The target is the bacterial large ribosomal subunit protein uL22. Its binding site is a mostly helical surface with an adjoining loop, where aromatic side chains lie among acidic ones.

Target sequence: MEAKAVAKHVRISARKARLVANEVRGYGYQEAMDILKFTNKKASDMIIDLLNSAVSNAIQVNENVNPQDLFISKIYVDDGPIMKRYRPRARGRASRIRKRLSHITLVLSDKAKETEGK

The starting design is a 74-residue minibinder with three helices: SRLKRELKEAMEELKRAAEKYKARSKDEKKIKELERIYNRFQRRVERLTKEGTEAEMELALRQIRRFTRLVKRQ

Structure prediction before any mutation:
């Protein structure tokens, strides 16, 4: 079985999100949760939320699924739109700050694919 | 059994990396999480040594080594 969750328009650059995503790809659910809490970066909290969403989706498909039998079979980050923001400046000028957004996709699969590594 | 020796060596390397991290870090929350992860790997290795398959031991070995590299980078 597979269960998918997507977080769109996440307020983090794709580069920063990929650093964390790459650290947990291929791990089992519990190991990934522990590693994300250890890393404790902005993207870590976002991916924890996404992982919980994917678990909820898995339970909706089969309410007897045990999350401890799931692993991250896929996780990837796409570039999202650039969010433009103005910041007040002296002398009445506003400067523009460009904030990149990202889309993060995570797929959980059962442990039959636990040997899938990098 | 070569895999069992490699698992023992990998856990020793992780222990050393964790001790170095604790010596340089004041982040108690991350230290607690590191200890939880170490203990989970240690229990897994103990179980695998008794009744694990070669595939399970190879996966654990790769994951322990991978996590050790993460700890060294912190």

All structures and effects on binding described here are computed, and none has been measured.

In the starting model, binder residues Y21, K30, E33, L34, I37, F67, L70, V71 and Q74 gather around target F38. On helix 2, R36 and R40 form salt bridges with target D34, and R44 with target E31. On helix 3, Q63 and R66 lie against target Y27, R66 hydrogen-bonds to the target backbone at N22, E23 and R25, and R73 pairs with target E23. This design is the initial running best, and each variant is built on and compared with the running best of the moment.

The variant R66H/R73L is predicted to weaken binding. Histidine still touches target Y27 and hydrogen-bonds to E23, but it loses the arginine's bonds to the target backbone. Leucine gives up the salt bridge to target E23, and binder L70 slips off target F38. Either swap could be responsible.

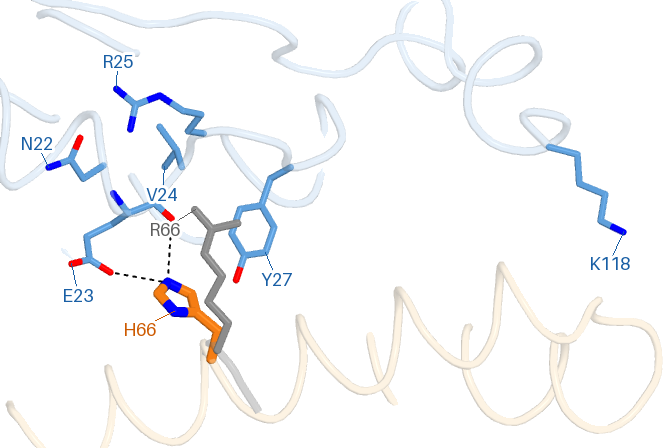
R66H is shown with the old side chain in gray, the new one in orange, and target residues including N22, E23, R25 and Y27 in blue. Here and below, any dashes link polar atoms that lie close in one sampled model; the text counts only contacts that most of the models share.

L34R/R66E is expected to hurt greatly. The binder cannot be placed reliably on the target, so the new contacts are unknown. Plausibly, arginine brings an unwelcome charge into the packing around target F38, while glutamate cannot donate hydrogen bonds to backbone carbonyls and would sit near the acidic target E23.

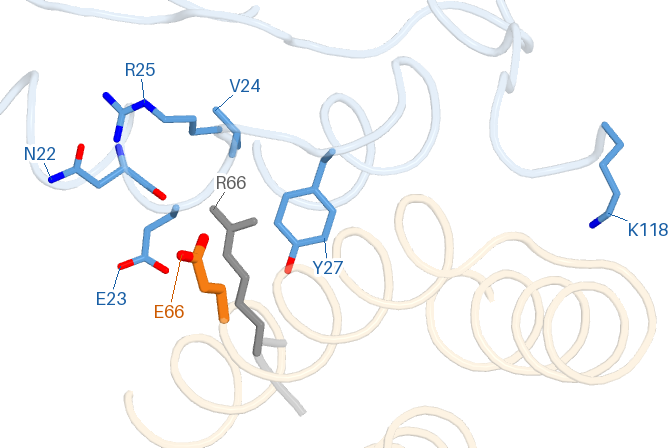
R66E is shown with target N22, E23, R25 and Y27.

Q63R/R66K, on helix 3, is expected to be a weaker binder. R63 keeps its contacts with target Y27, adding a hydrogen bond to the G26 backbone and a salt bridge with E114. K66 bonds to the target backbone at N22 and R25, but no longer at E23. Positive charge alone may therefore be a poor substitute for arginine's broad guanidinium group, although the two swaps are not separated.

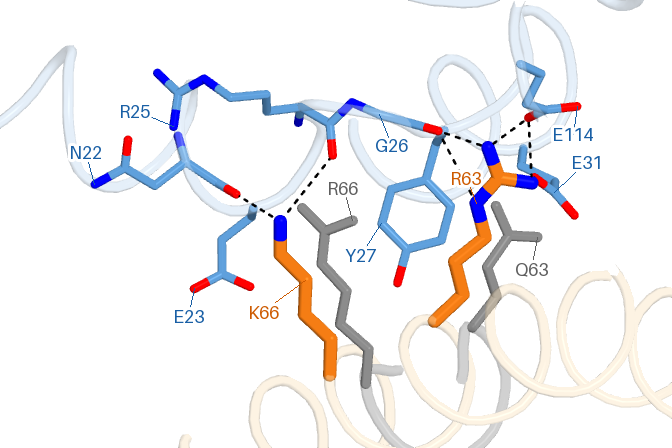
Q63R and R66K appear beside target E23, G26, Y27 and E114.

L59K/R66W, also on helix 3, is predicted to be very damaging. Position 59 has no lasting contact with the target before or after. Tryptophan rests against target E23 and I35 without the arginine's backbone bonds, the binder shifts, and its E33 and I37 leave target F38. The bulky ring is the likelier cause.

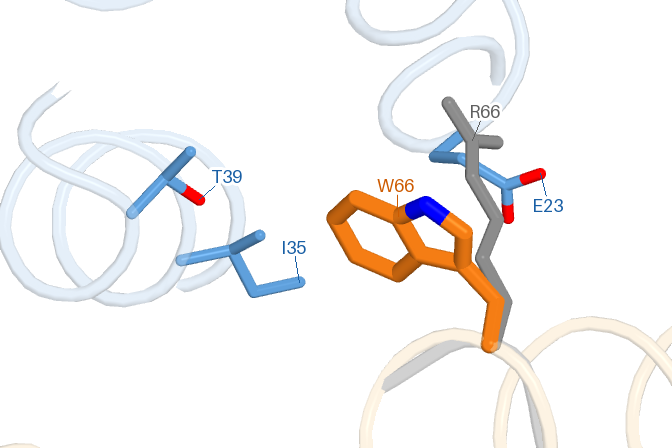
R66W is shown near target E23, I35 and T39, with the old binder laid onto the new pose.

With R66N/R73P, binding is predicted to weaken sharply. Neither new residue holds a contact with the target, and binder L70 and Q74 lose target F38, though binder K30 gains a bond to its backbone. Asparagine is probably too short to replace arginine, and proline may disturb the end of helix 3.

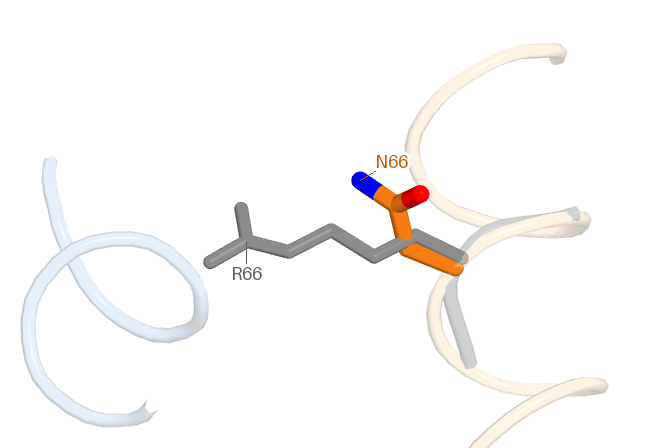
R66N is shown with the old binder laid onto the new pose and no target residue near enough to draw.

Y21V/K30T, on helices 1 and 2, is expected to be a much weaker binder. Threonine still touches target F38, as lysine did, but valine loses the tyrosine's contact with that ring. Both new residues are short and branched at the beta carbon, so they may enclose F38 less fully and also suit a helix less well.

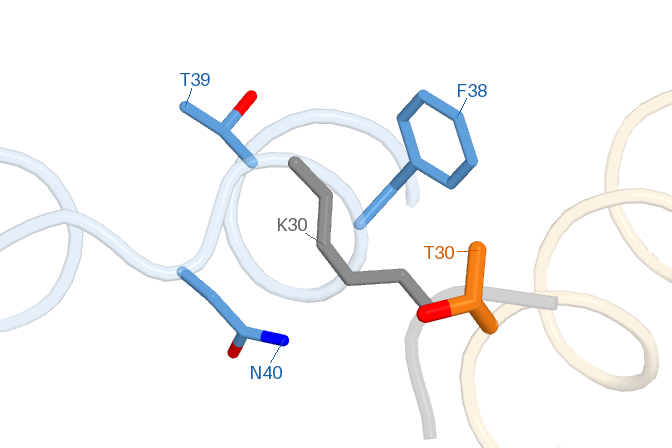
K30T is shown with target F38, T39 and N40.

Y21F/K30R is predicted to strengthen binding. Phenylalanine keeps the aromatic contact with target F38 without the tyrosine hydroxyl. Arginine also lies against F38 and adds a hydrogen bond to its backbone. The gain could come from that bond, from a more hydrophobic setting for the ring, or from both. The two swaps are carried forward in the new running best.

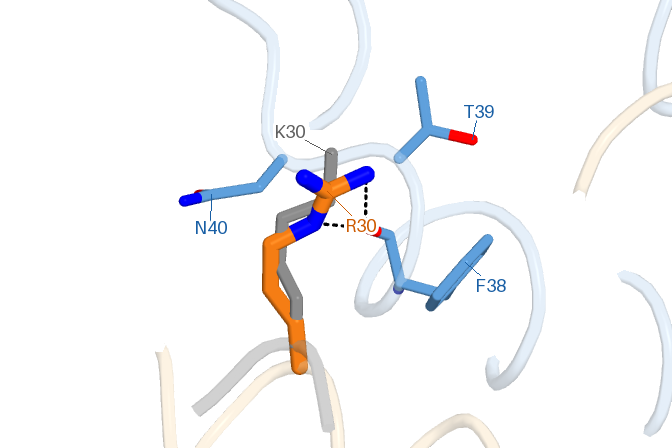
K30R is shown with target F38, T39 and N40.

K8A/R40S is expected to hurt. Position 8, on helix 1, does not engage the target in either form. Binder R40 lies along target Q30 and E31 and pairs with D34, whereas serine only grazes E31. Binder R66 also loses its bonds to the target backbone at N22 and E23. Losing the reach and charge of R40 is the likelier cause.

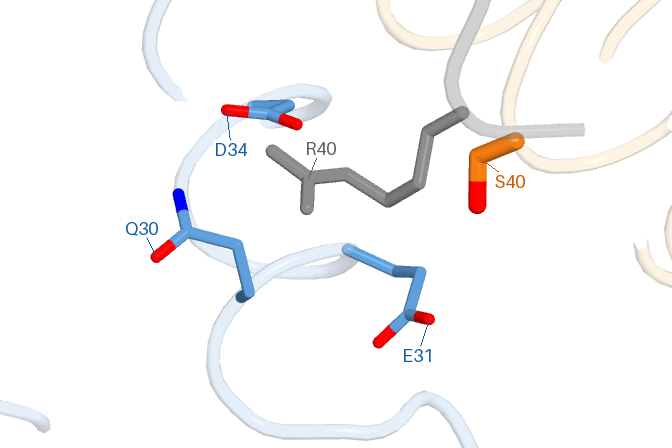
R40S appears beside target Q30, E31 and D34.

E33A/Q63H is predicted to be advantageous. Alanine on helix 2 still touches target K37 and F38 but removes a negative charge next to D34, which probably relieves repulsion. Histidine keeps the glutamine's contacts with target Y27 and adds a hydrogen bond to the G26 backbone. Elsewhere, binder R30 meets target N40, binder L59 meets target E114, and the main chain of binder F67 bonds to target Y27. Neither swap can be credited alone, and both join the running best.

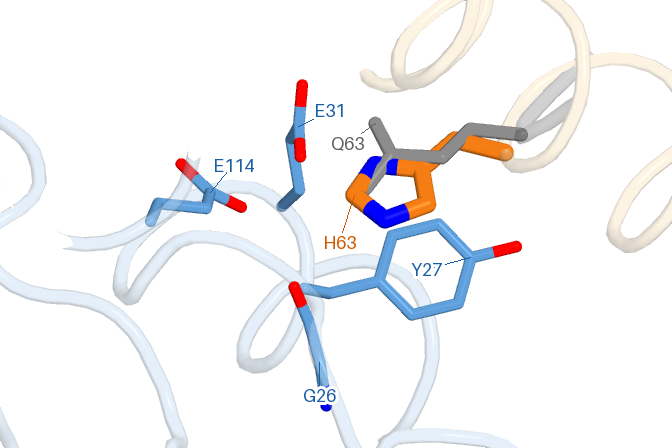
Q63H is shown with target G26, Y27, E31 and E114.

I37Y/R66Y is predicted to weaken binding severely. No dependable model of the complex emerges, leaving only the old contacts as a guide. Binder I37 fits against target D34 and I35, where tyrosine may be too large, and a tyrosine at 66 is unlikely to reproduce the arginine's backbone bonds.

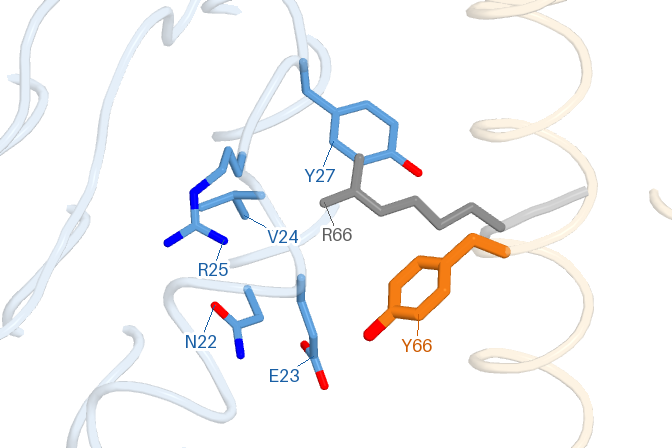
R66Y is shown with target N22, E23, R25 and Y27.

F21M/L70Y is predicted to be tolerated, with no clear gain, so the running best stands. Methionine preserves the contact with target F38, suggesting that position 21 need not be aromatic. Tyrosine covers target E23 and F38 as leucine did and adds a hydrogen bond to T39. Helix 2 gains contacts with target Q30 and E31, while binder L59 loses target E114.

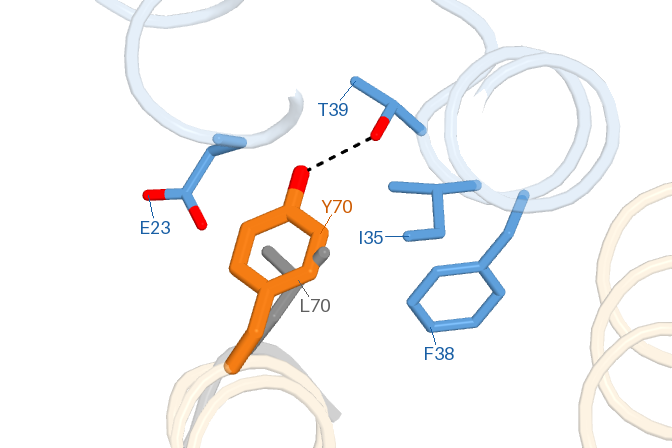
L70Y appears among target E23, I35, F38 and T39.

F21Y/L70E is expected to be a far weaker binder. Y21 restores the starting residue and still touches target F38. Glutamate at 70 loses that ring and puts a negative charge beside target E23, and binder F67 loses its main-chain bond to target Y27. Repulsion and lost packing at 70 offer the simplest explanation, though the reversal at 21 may contribute.

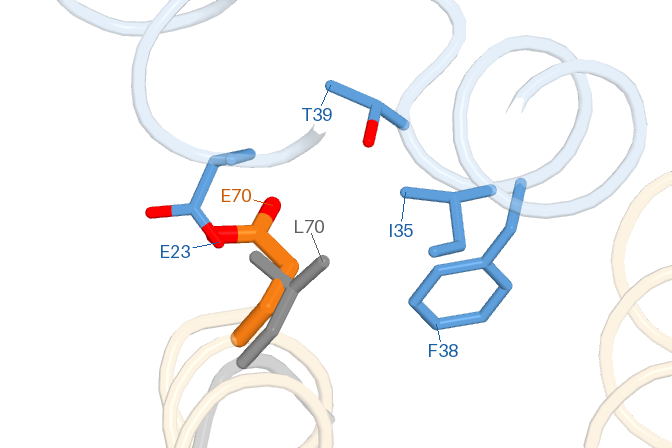
L70E appears among target E23, I35, F38 and T39.

R36H/H63Y is predicted to be highly damaging. Histidine at 36 no longer engages the target, which removes a salt bridge to D34. Tyrosine at 63 reaches target E31 and I35 and bonds to the E31 backbone, but gives up the hydrogen bonds to G26 and Y27. Binder A33, I37 and R40 also lose some packing, suggesting that helix 2 sits less snugly.

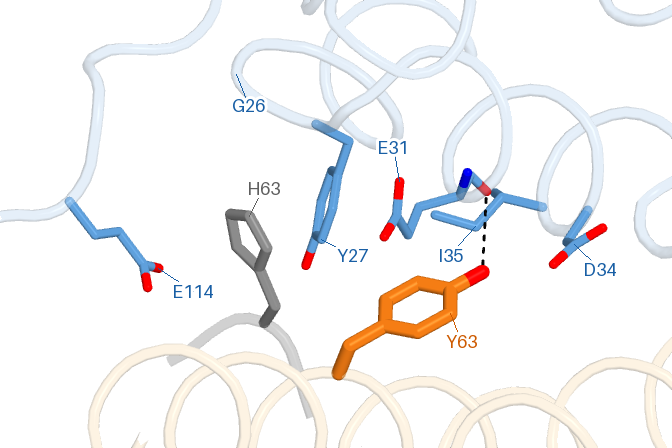
H63Y is shown with target G26, Y27, E31 and I35.

R44W/H63F is expected to make little difference and is not kept. Tryptophan trades the salt bridge with target E31 for contact with G117, and binder R40 takes up the pairing with E31, perhaps compensating. Phenylalanine rests on target G26 and Y27 and retains the main-chain bond to Y27, so the histidine's bond to G26 appears dispensable.

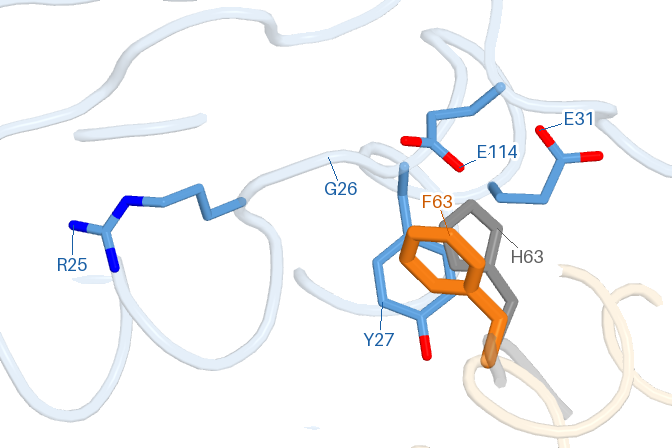
H63F is shown with target R25, G26, Y27 and E31.

For E56Q/L59V, on helix 3, predicted binding is about the same, and the running best stays. Glutamine only brushes target T115, as glutamate did, while valine keeps the leucine's contact with target E114. Binder A55 also comes against T115. This edge of the interface seems to accept conservative swaps.

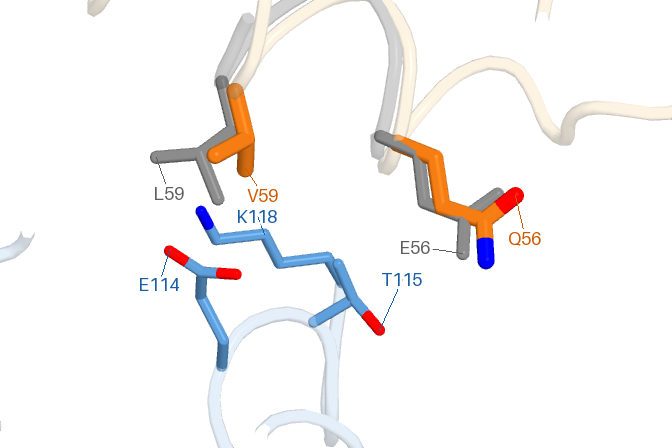
E56Q and L59V appear beside target E114, T115 and K118.

R30I/H63K is predicted to be tolerated without improving binding, and is not carried forward. Isoleucine still touches target F38 and N40 but loses the hydrogen bond to the F38 backbone. Lysine keeps the contacts with target Y27 and exchanges the G26 bond for salt bridges with E31 and E114. The gains and losses may cancel, or each may be small.

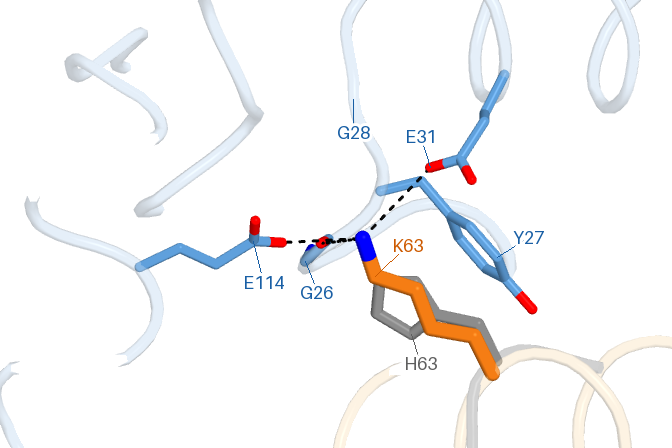
H63K is shown with target G26, Y27, E31 and E114.

R30L/R40H is expected to hurt badly. Leucine touches target F38 but loses the backbone bond and the contact with N40. Histidine hydrogen-bonds to target E31 but has no salt bridge with D34. The binder shifts, parting its R44 from target E31 and breaking the bond from its H63 to target G26. Since isoleucine at 30 appears in a tolerated variant and serine at 40 in a damaging one, R40H is the stronger suspect.

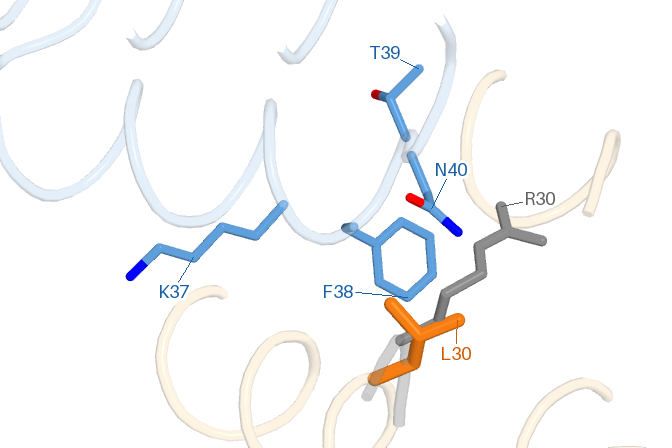
R30L is shown with target K37, F38, T39 and N40.

The best design overall carries Y21F/K30R/E33A/Q63H. It is expected to be a much stronger binder than the starting design, and its interface is modelled with confidence.

Final sequence: SRLKRELKEAMEELKRAAEKFKARSKDEKRIKALERIYNRFQRRVERLTKEGTEAEMELALRHIRRFTRLVKRQ

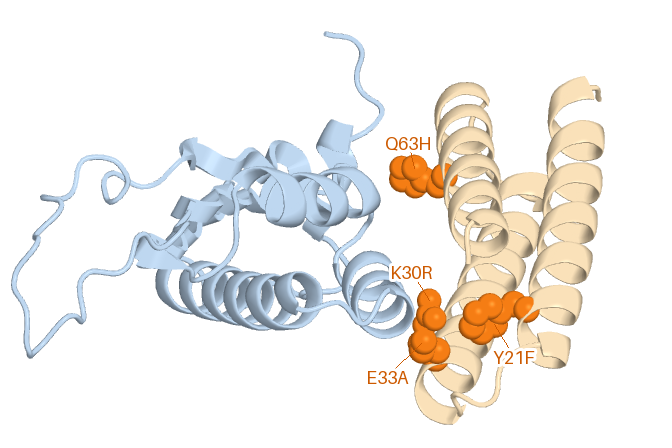
The whole final complex is shown with the target in pale blue, the binder in pale orange, and the side chains of Y21F/K30R/E33A/Q63H as orange spheres.

The predictions favor a binder that surrounds target F38 with largely nonpolar surface, here from F21, R30, A33, L34, F67, L70, V71 and Q74. Binder position 21 suits a hydrophobic side chain with enough reach, such as phenylalanine or methionine. Position 30 suits arginine and accepts isoleucine, and position 70 takes leucine or tyrosine. Facing target E31 and D34, helix 2 does best with arginines at 36 and 40, a neutral residue at 33 and isoleucine retained at 37, while R44 appears replaceable.

Near target Y27, the predictions favor arginine at binder position 66, bonded to the target backbone. Every variant that replaces it is expected to bind more weakly, although each also carries a second swap. Binder position 63 accepts histidine, phenylalanine or lysine, all of which preserve the packing and main-chain bond to Y27. As far as paired swaps can show, the features to avoid are acidic residues beside target E23 or D34, shortened side chains at binder positions 21 and 40, and bulky rings that displace the hydrogen bonds around target Y27.